Side-chain edits in a minibinder against an L,D-transpeptidase domain

The target is an L,D-transpeptidase catalytic domain-containing protein from Pseudomonadota. Its binding site is a set of strands bearing aromatic and aliphatic side chains, bordered by largely polar loops and the end of the chain. The binder is a 64-residue miniprotein with three helices. All structures here are modeled, and every effect on binding is a prediction, not a measurement.

Target sequence: MHVSVDEQSLTLYDQRGLPQKRYTVSTAKNGVGERVNSYQTPRGWHRVCERIGDDVAADTIIYRRKVTPWKYTPQLAAENPDKDWILTRILWLCGMEPGKNQGGEVDSYDRAIYIHGAGQHVPFGTPTSRGCVRMRNEDVIELYNLTANGIDVLISEEN

Starting binder: SDKFLDQIQAGAEQSPRRAGMLVMLLERQARKGKLRSPPARRLLAALKARLQRNVAERDREAAQ

At the start, the binder's first helix lays Phe4 and Gln7 along the target's last strand and tail. Binder Arg18, in the following loop, pairs with target Asp152. On the second helix, Met21 and Leu22 meet target Trp45, Met24 and Leu25 cover target Tyr13, Pro19 and His2, and Arg28 and Lys32 reach target Asn159.

In round 1, grafting Ser1→Tyr onto the starting design loosens its predicted grip on the target. Serine, at the binder's N-terminus, hydrogen-bonds to target Glu158. The tyrosine variant cannot be placed reliably, so a poor fit for the bulky ring is only a possible explanation.

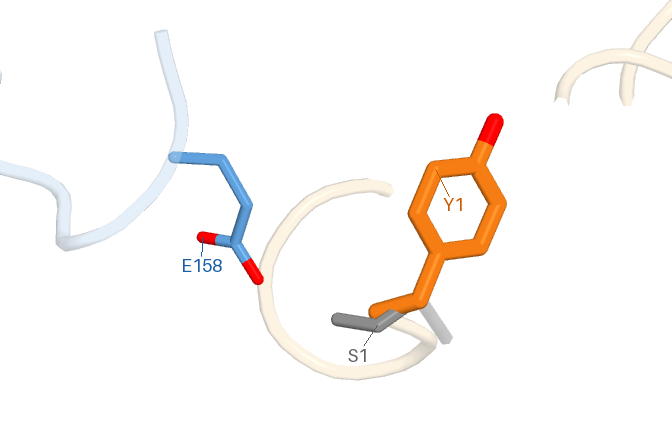
Ser1→Tyr beside target Glu158, with the old side chain in gray, the new one in orange and target residues in blue. Dashes in these pictures mark polar contacts in a single prediction; only those that persist from model to model count as bonds in the text.

Round 2 tests Leu25→Trp in the second helix, and the computed verdict is that it destabilizes binding. Leucine rests against target His2, whereas tryptophan leaves the binder's position uncertain. The indole may be too large for the space leucine occupies.

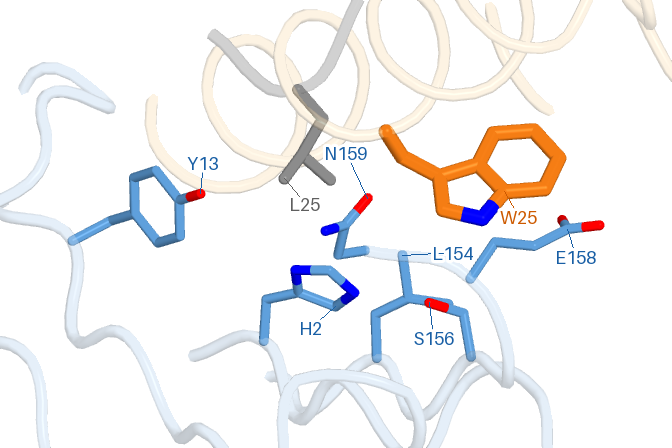
Leu25→Trp among target His2, Tyr13, Leu154, Ser156, Glu158 and Asn159.

Round 3 combines Arg18→Ala and Met21→Tyr, and the variant's predicted engagement with the target fades. Loop residue Arg18 lies against target Trp45 and forms a salt bridge with Asp152, while binder Met21 nestles among target Met1, Tyr13 and Trp45. No dependable arrangement emerges for the variant. Removing the charge pair, replacing a flexible chain with a rigid ring, or both could be responsible.

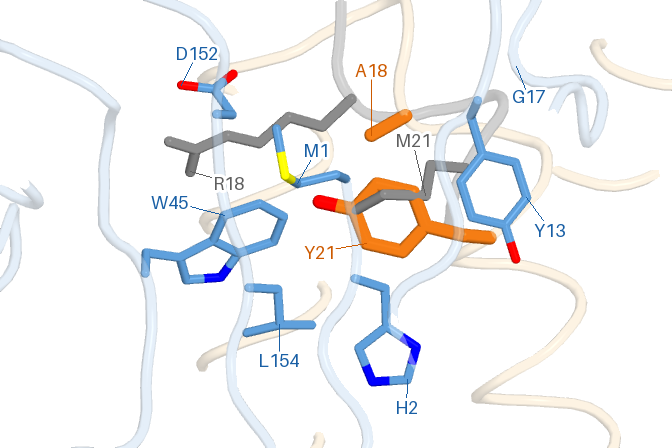
Arg18→Ala and Met21→Tyr with target residues including Met1, Tyr13, Trp45 and Asp152.

Relative to the best design so far, Gln14→Ala in round 4 seems to leave modeled complex formation unaffected. This first-helix glutamine hydrogen-bonds to the backbone of target Met96, and alanine makes no lasting contact. The bond probably adds little, as is common where water can substitute.

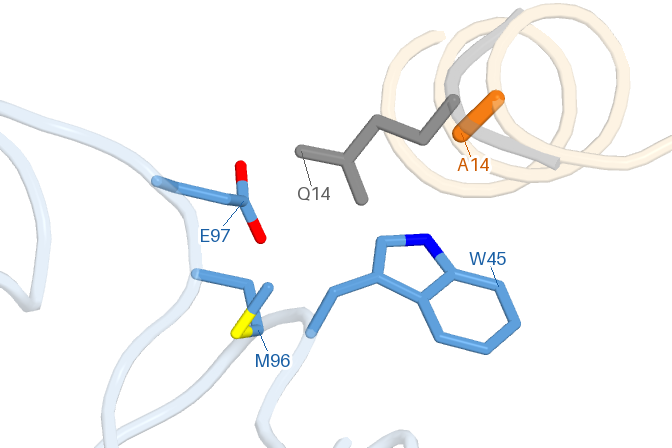
Gln14→Ala near target Trp45, Met96 and Glu97.

In round 5, adding Leu25→Lys and Arg28→Thr to the second helix leaves the predicted grip about the same. Lys25 gives up leucine's packing against target His2 and only grazes the last strand and tail. Thr28 keeps arginine's contacts with target Asn159 but loses the salt bridge to Glu7. The binder shifts, losing contacts near its N-terminus while its Pro16 and Arg17 meet target Arg16, Tyr13 and Asp14, which may offset the losses.

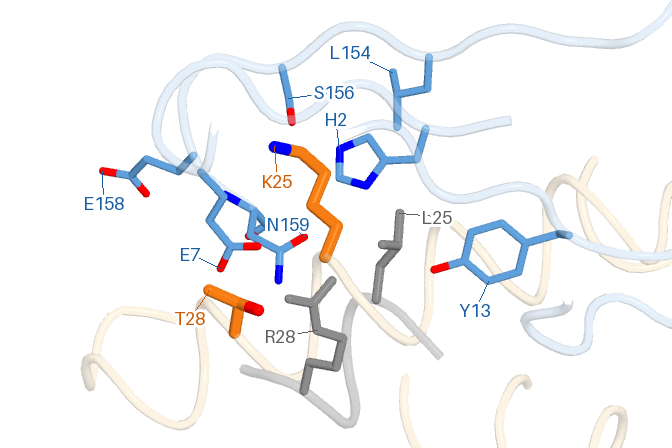
Leu25→Lys and Arg28→Thr with target residues including His2, Glu7, Leu154 and Asn159.

The edit in round 6 is Lys32→Arg, and it is computed to be neutral for binding. Lysine, on the second helix, hydrogen-bonds to target Asn159. Arginine merely brushes target Glu158, and binder Arg28 loses its bond to the Asn159 backbone. These bonds to the target's tail appear to carry little weight.

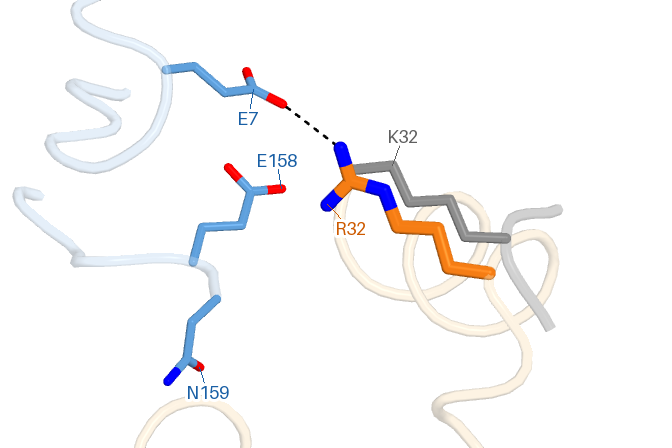
Lys32→Arg near target Glu7, Glu158 and Asn159.

In round 7, the Phe4→Lys variant's engagement is expected to remain steady. The first-helix ring lies on target Ser156 and Glu158, while lysine finds no consistent partner. The binder repositions and loses the hydrogen bonds from its Ser1 and Gln14. In possible compensation, its Met21 and Met24 settle on target His2, and its Arg17 on target Gln15.

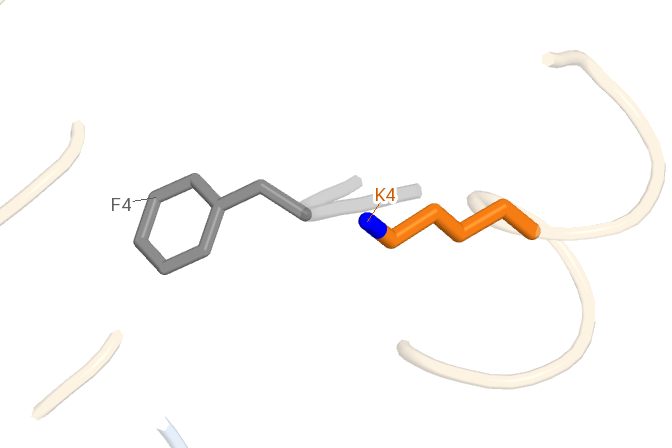
Phe4→Lys, with the old binder laid onto the new pose and no target residue close enough to draw.

Compared with the best design so far, Gly11→Leu in round 8 appears to make little difference to predicted complex formation. Glycine, in the first helix, scarcely reaches target Trp45, and leucine packs against it. The binder also moves, gaining contacts with target His2, Gln15 and Gly17 but losing others with Ser156 and Glu158. The added bulk seems to be accommodated by trading contacts.

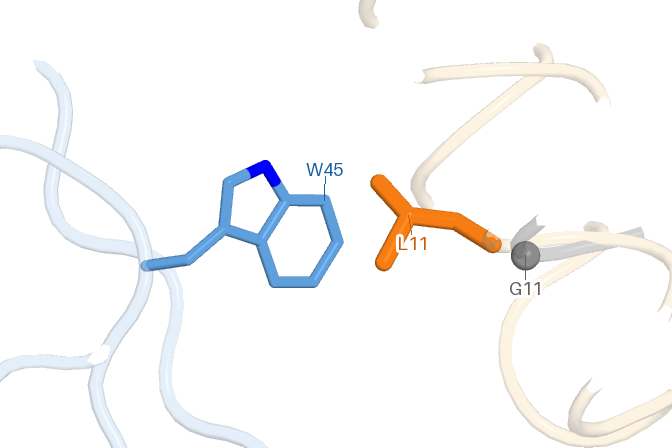
Gly11→Leu beside target Trp45, with the old binder superimposed on the new pose.

In round 9, grafting Ala10→Phe onto the first helix leaves the modeled grip essentially unchanged. Alanine only skims target Trp45, whereas phenylalanine lies against both Trp45 and Glu97. Binder Gln7 and Gln14 lose their hydrogen bonds to the target backbone, which may cancel the benefit of the new packing.

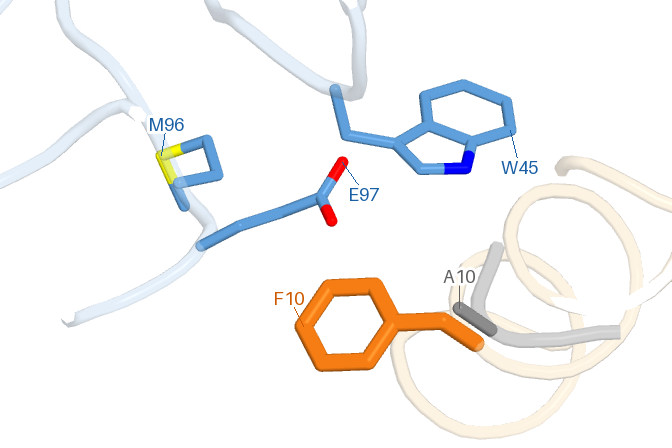
Ala10→Phe near target Trp45, Met96 and Glu97.

Round 10 pairs Phe4→His with Ile8→Trp in the first helix, and the predicted verdict is neutral. His4 does not maintain phenylalanine's packing against target Ser156 and Glu158. Position 8 exchanges a glancing contact with target Leu154 for an equally faint one with Trp45. The binder shifts, bringing its Pro16 against target Gln15 and Arg16, so the starting design remains the best so far after what looks like another even trade.

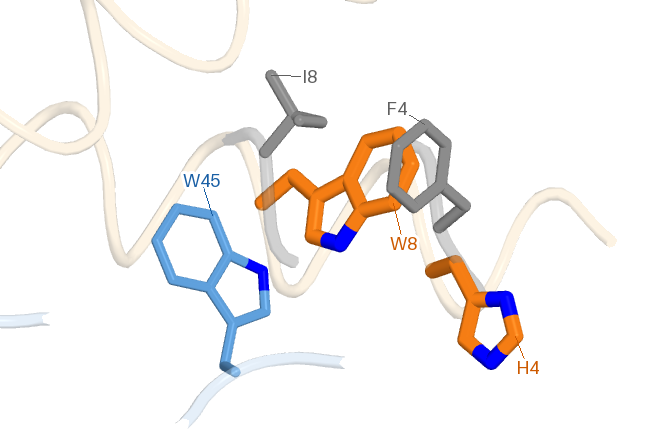
Phe4→His and Ile8→Trp with target Trp45, the old binder overlaid on the new pose.

In round 11, the Arg58→Leu variant's predicted engagement intensifies. Arginine, on the third helix, hovers at the edge of target Gln15 and Arg16. Leucine packs against that glutamine, and neighboring binder Asp59 gains a salt bridge to target Arg16. Replacing a positive charge with a nonpolar side chain plausibly helps the helix approach this basic loop. The edit is carried forward.

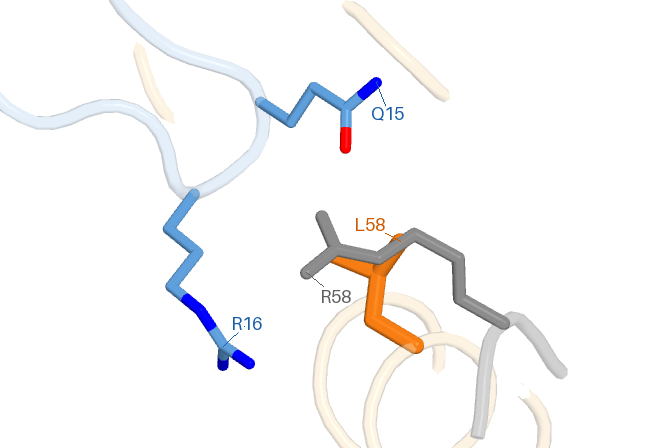
Arg58→Leu beside target Gln15 and Arg16.

Round 12 applies Lys32→Arg to the new best design so far, and modeled complex formation seems unaffected. This time arginine preserves the hydrogen bond to target Asn159 and adds a salt bridge to target Glu7. A charge pair at the rim may gain little over contact with water. Lysine stays.

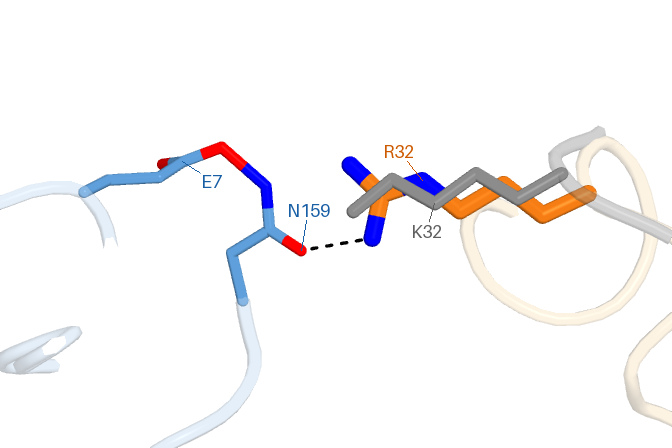
Lys32→Arg with target Glu7 and Asn159.

In round 13, introducing Asp59→Glu into the third helix leaves the predicted grip much as it is. Aspartate pairs with target Arg16, but the longer glutamate holds no stable contact. Losing the bridge at no evident cost suggests that it is not the main source of the gain in round 11. Aspartate is retained.

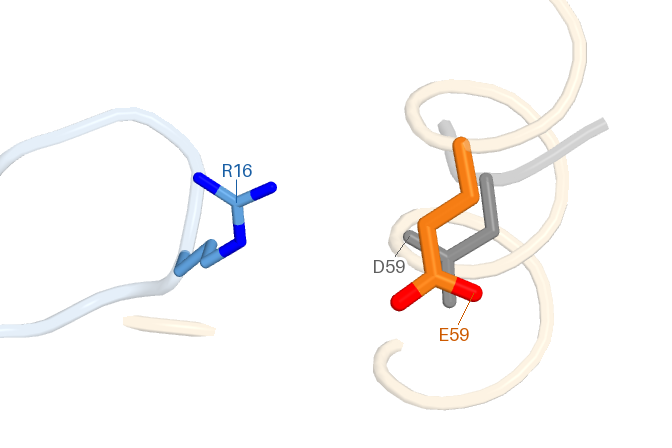
Asp59→Glu near target Arg16.

Round 14 tests Ser15→Phe, and the computed verdict is strongly stabilizing for binding. Serine, in the loop after the first helix, has no regular partner on the target. Phenylalanine packs against target Trp45, Met96 and Asp152, and its ring probably covers nonpolar surface that serine leaves exposed. Binder Gln29 also meets target Glu158, while binder Arg18 and Met21 give up packing against target Trp45 and Met1, respectively. Phe15 is carried forward with Leu58.

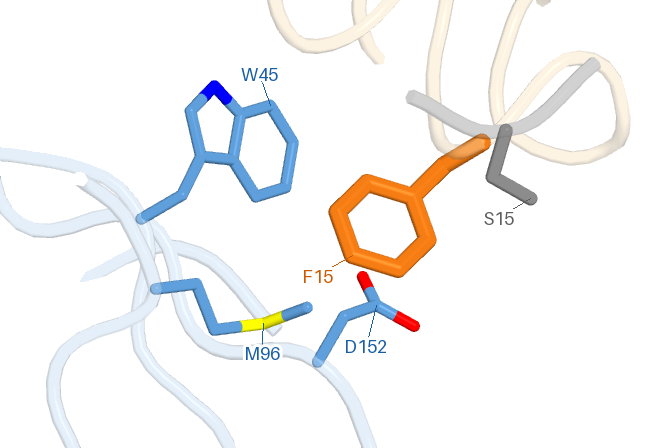
Ser15→Phe among target Trp45, Met96 and Asp152.

In round 15, the Leu51→Arg variant is predicted to engage the target more strongly. Both side chains at this third-helix position make only marginal contact with target Arg16, and the one contact gained is elsewhere, between binder Arg28 and target Asn159. The contacts do not readily explain the result. Arg51 is kept.

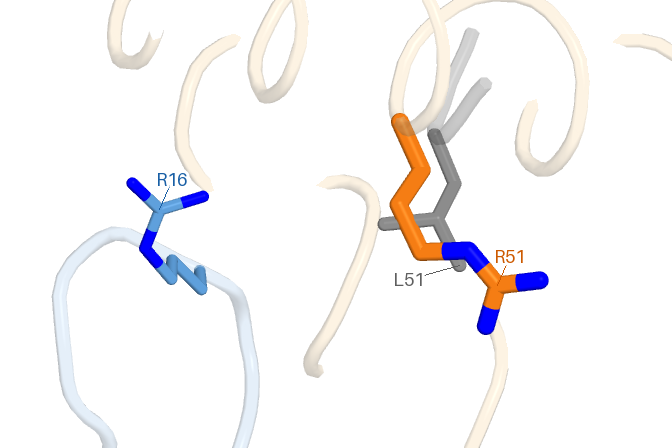
Leu51→Arg near target Arg16.

Relative to the best design so far, Arg17→Ala in round 16 seems neither to favor nor to disfavor the modeled complex. Either residue at this loop position just grazes target Gln15, so shortening the side chain apparently removes little in this design. Arginine stays.

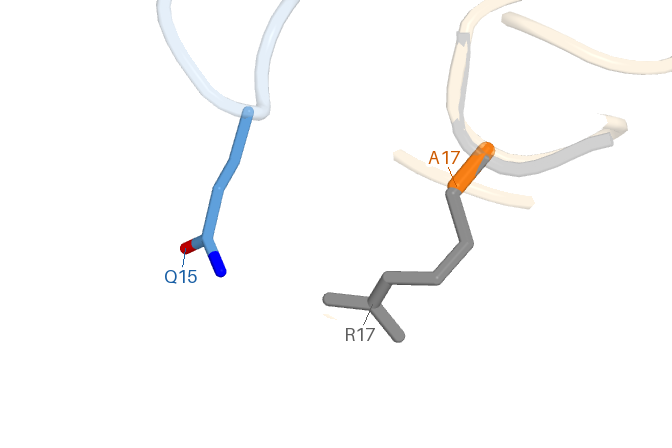
Arg17→Ala beside target Gln15.

In round 17, grafting Ala10→Val and Arg18→Asn onto the best design so far improves its predicted grip. Valine turns the first-helix alanine's faint contact with target Trp45 into packing. In the loop, asparagine replaces the salt bridge to target Asp152 with a hydrogen bond and also rests against Trp45. Binder Ser1, Phe4 and Gln7 gain contacts along the target's last strand and tail, while Phe15 loses touch with Asp152. Compact side chains may fit well around the tryptophan, but neither edit can be credited alone. Both are carried forward.

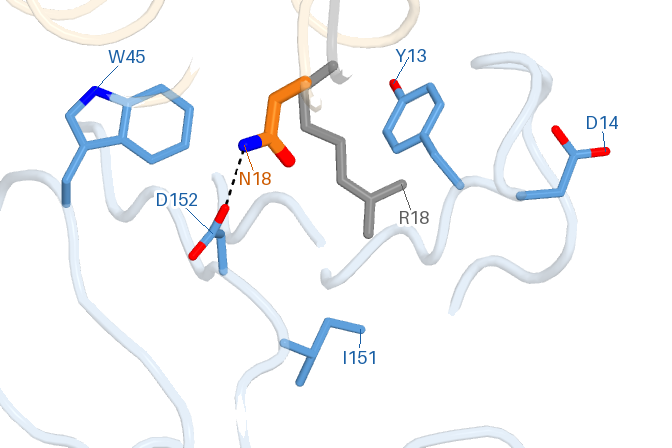
Arg18→Asn with target Tyr13, Asp14, Trp45, Ile151 and Asp152.

Round 18 combines Met24→His and Asp59→Glu, and the pair is computed to be neutral for binding. On the second helix, histidine covers target Tyr13 and Pro19 as methionine does. On the third, glutamate this time preserves the salt bridge to target Arg16. The similar contacts fit the similar outcome, and neither edit is kept.

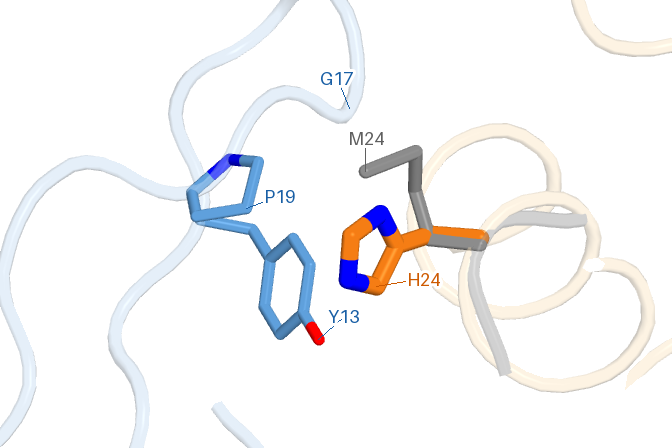
Met24→His near target Tyr13, Gly17 and Pro19.

Round 19 returns to Gly11→Leu, and the variant's predicted engagement fades sharply. Glycine sits at the fringe of target Trp45, and with leucine the binder has no trustworthy placement. The same edit is tolerated in round 8, where the binder shifts. With Val10, Phe15 and Asn18 now around the tryptophan, there may be neither room for leucine nor an equally good alternative position. Glycine stays.

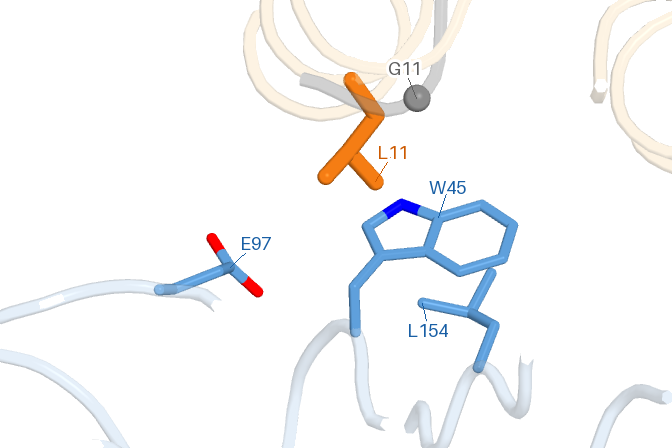
Gly11→Leu with target Trp45, Glu97 and Leu154.

The best design overall comes from round 17 and carries Ala10→Val, Ser15→Phe, Arg18→Asn, Leu51→Arg and Arg58→Leu. It is predicted to bind far better than the start, and its interface is modeled with confidence.

Final binder: SDKFLDQIQVGAEQFPRNAGMLVMLLERQARKGKLRSPPARRLLAALKARRQRNVAELDREAAQ

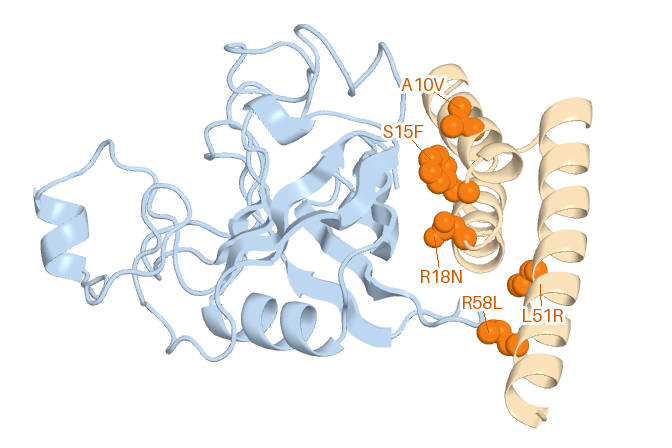
The whole final complex, with the target in pale blue, the binder in pale orange and the side chains that differ from the start as orange spheres.

The predictions favor a binder that surrounds target Trp45 with closely fitting side chains. The clearest preference is for phenylalanine at binder position 15, spanning target Trp45 and Met96. Val10 and Asn18 are favored as a pair, supplying compact packing and a hydrogen bond to target Asp152. Binder Met21 and Leu22 complete the nonpolar cluster, and Gln7 bonds to the target backbone, though none of these three is tested alone. Binder Arg17 also pairs with target Asp152 in the final model, so its earlier dispensability may no longer hold.

Farther out, the models favor leucine at binder position 58 against target Gln15 and, for unclear reasons, arginine at 51. Position 24 appears to accept methionine or histidine over target Tyr13 and Pro19, and the polar contacts from positions 14, 32 and 59 seem to matter little. The predictions argue against tyrosine at position 1, tryptophan at 25, and alanine at 18 combined with tyrosine at 21. Above all, they favor keeping glycine over a bulky leucine at position 11 once its neighbors pack around target Trp45.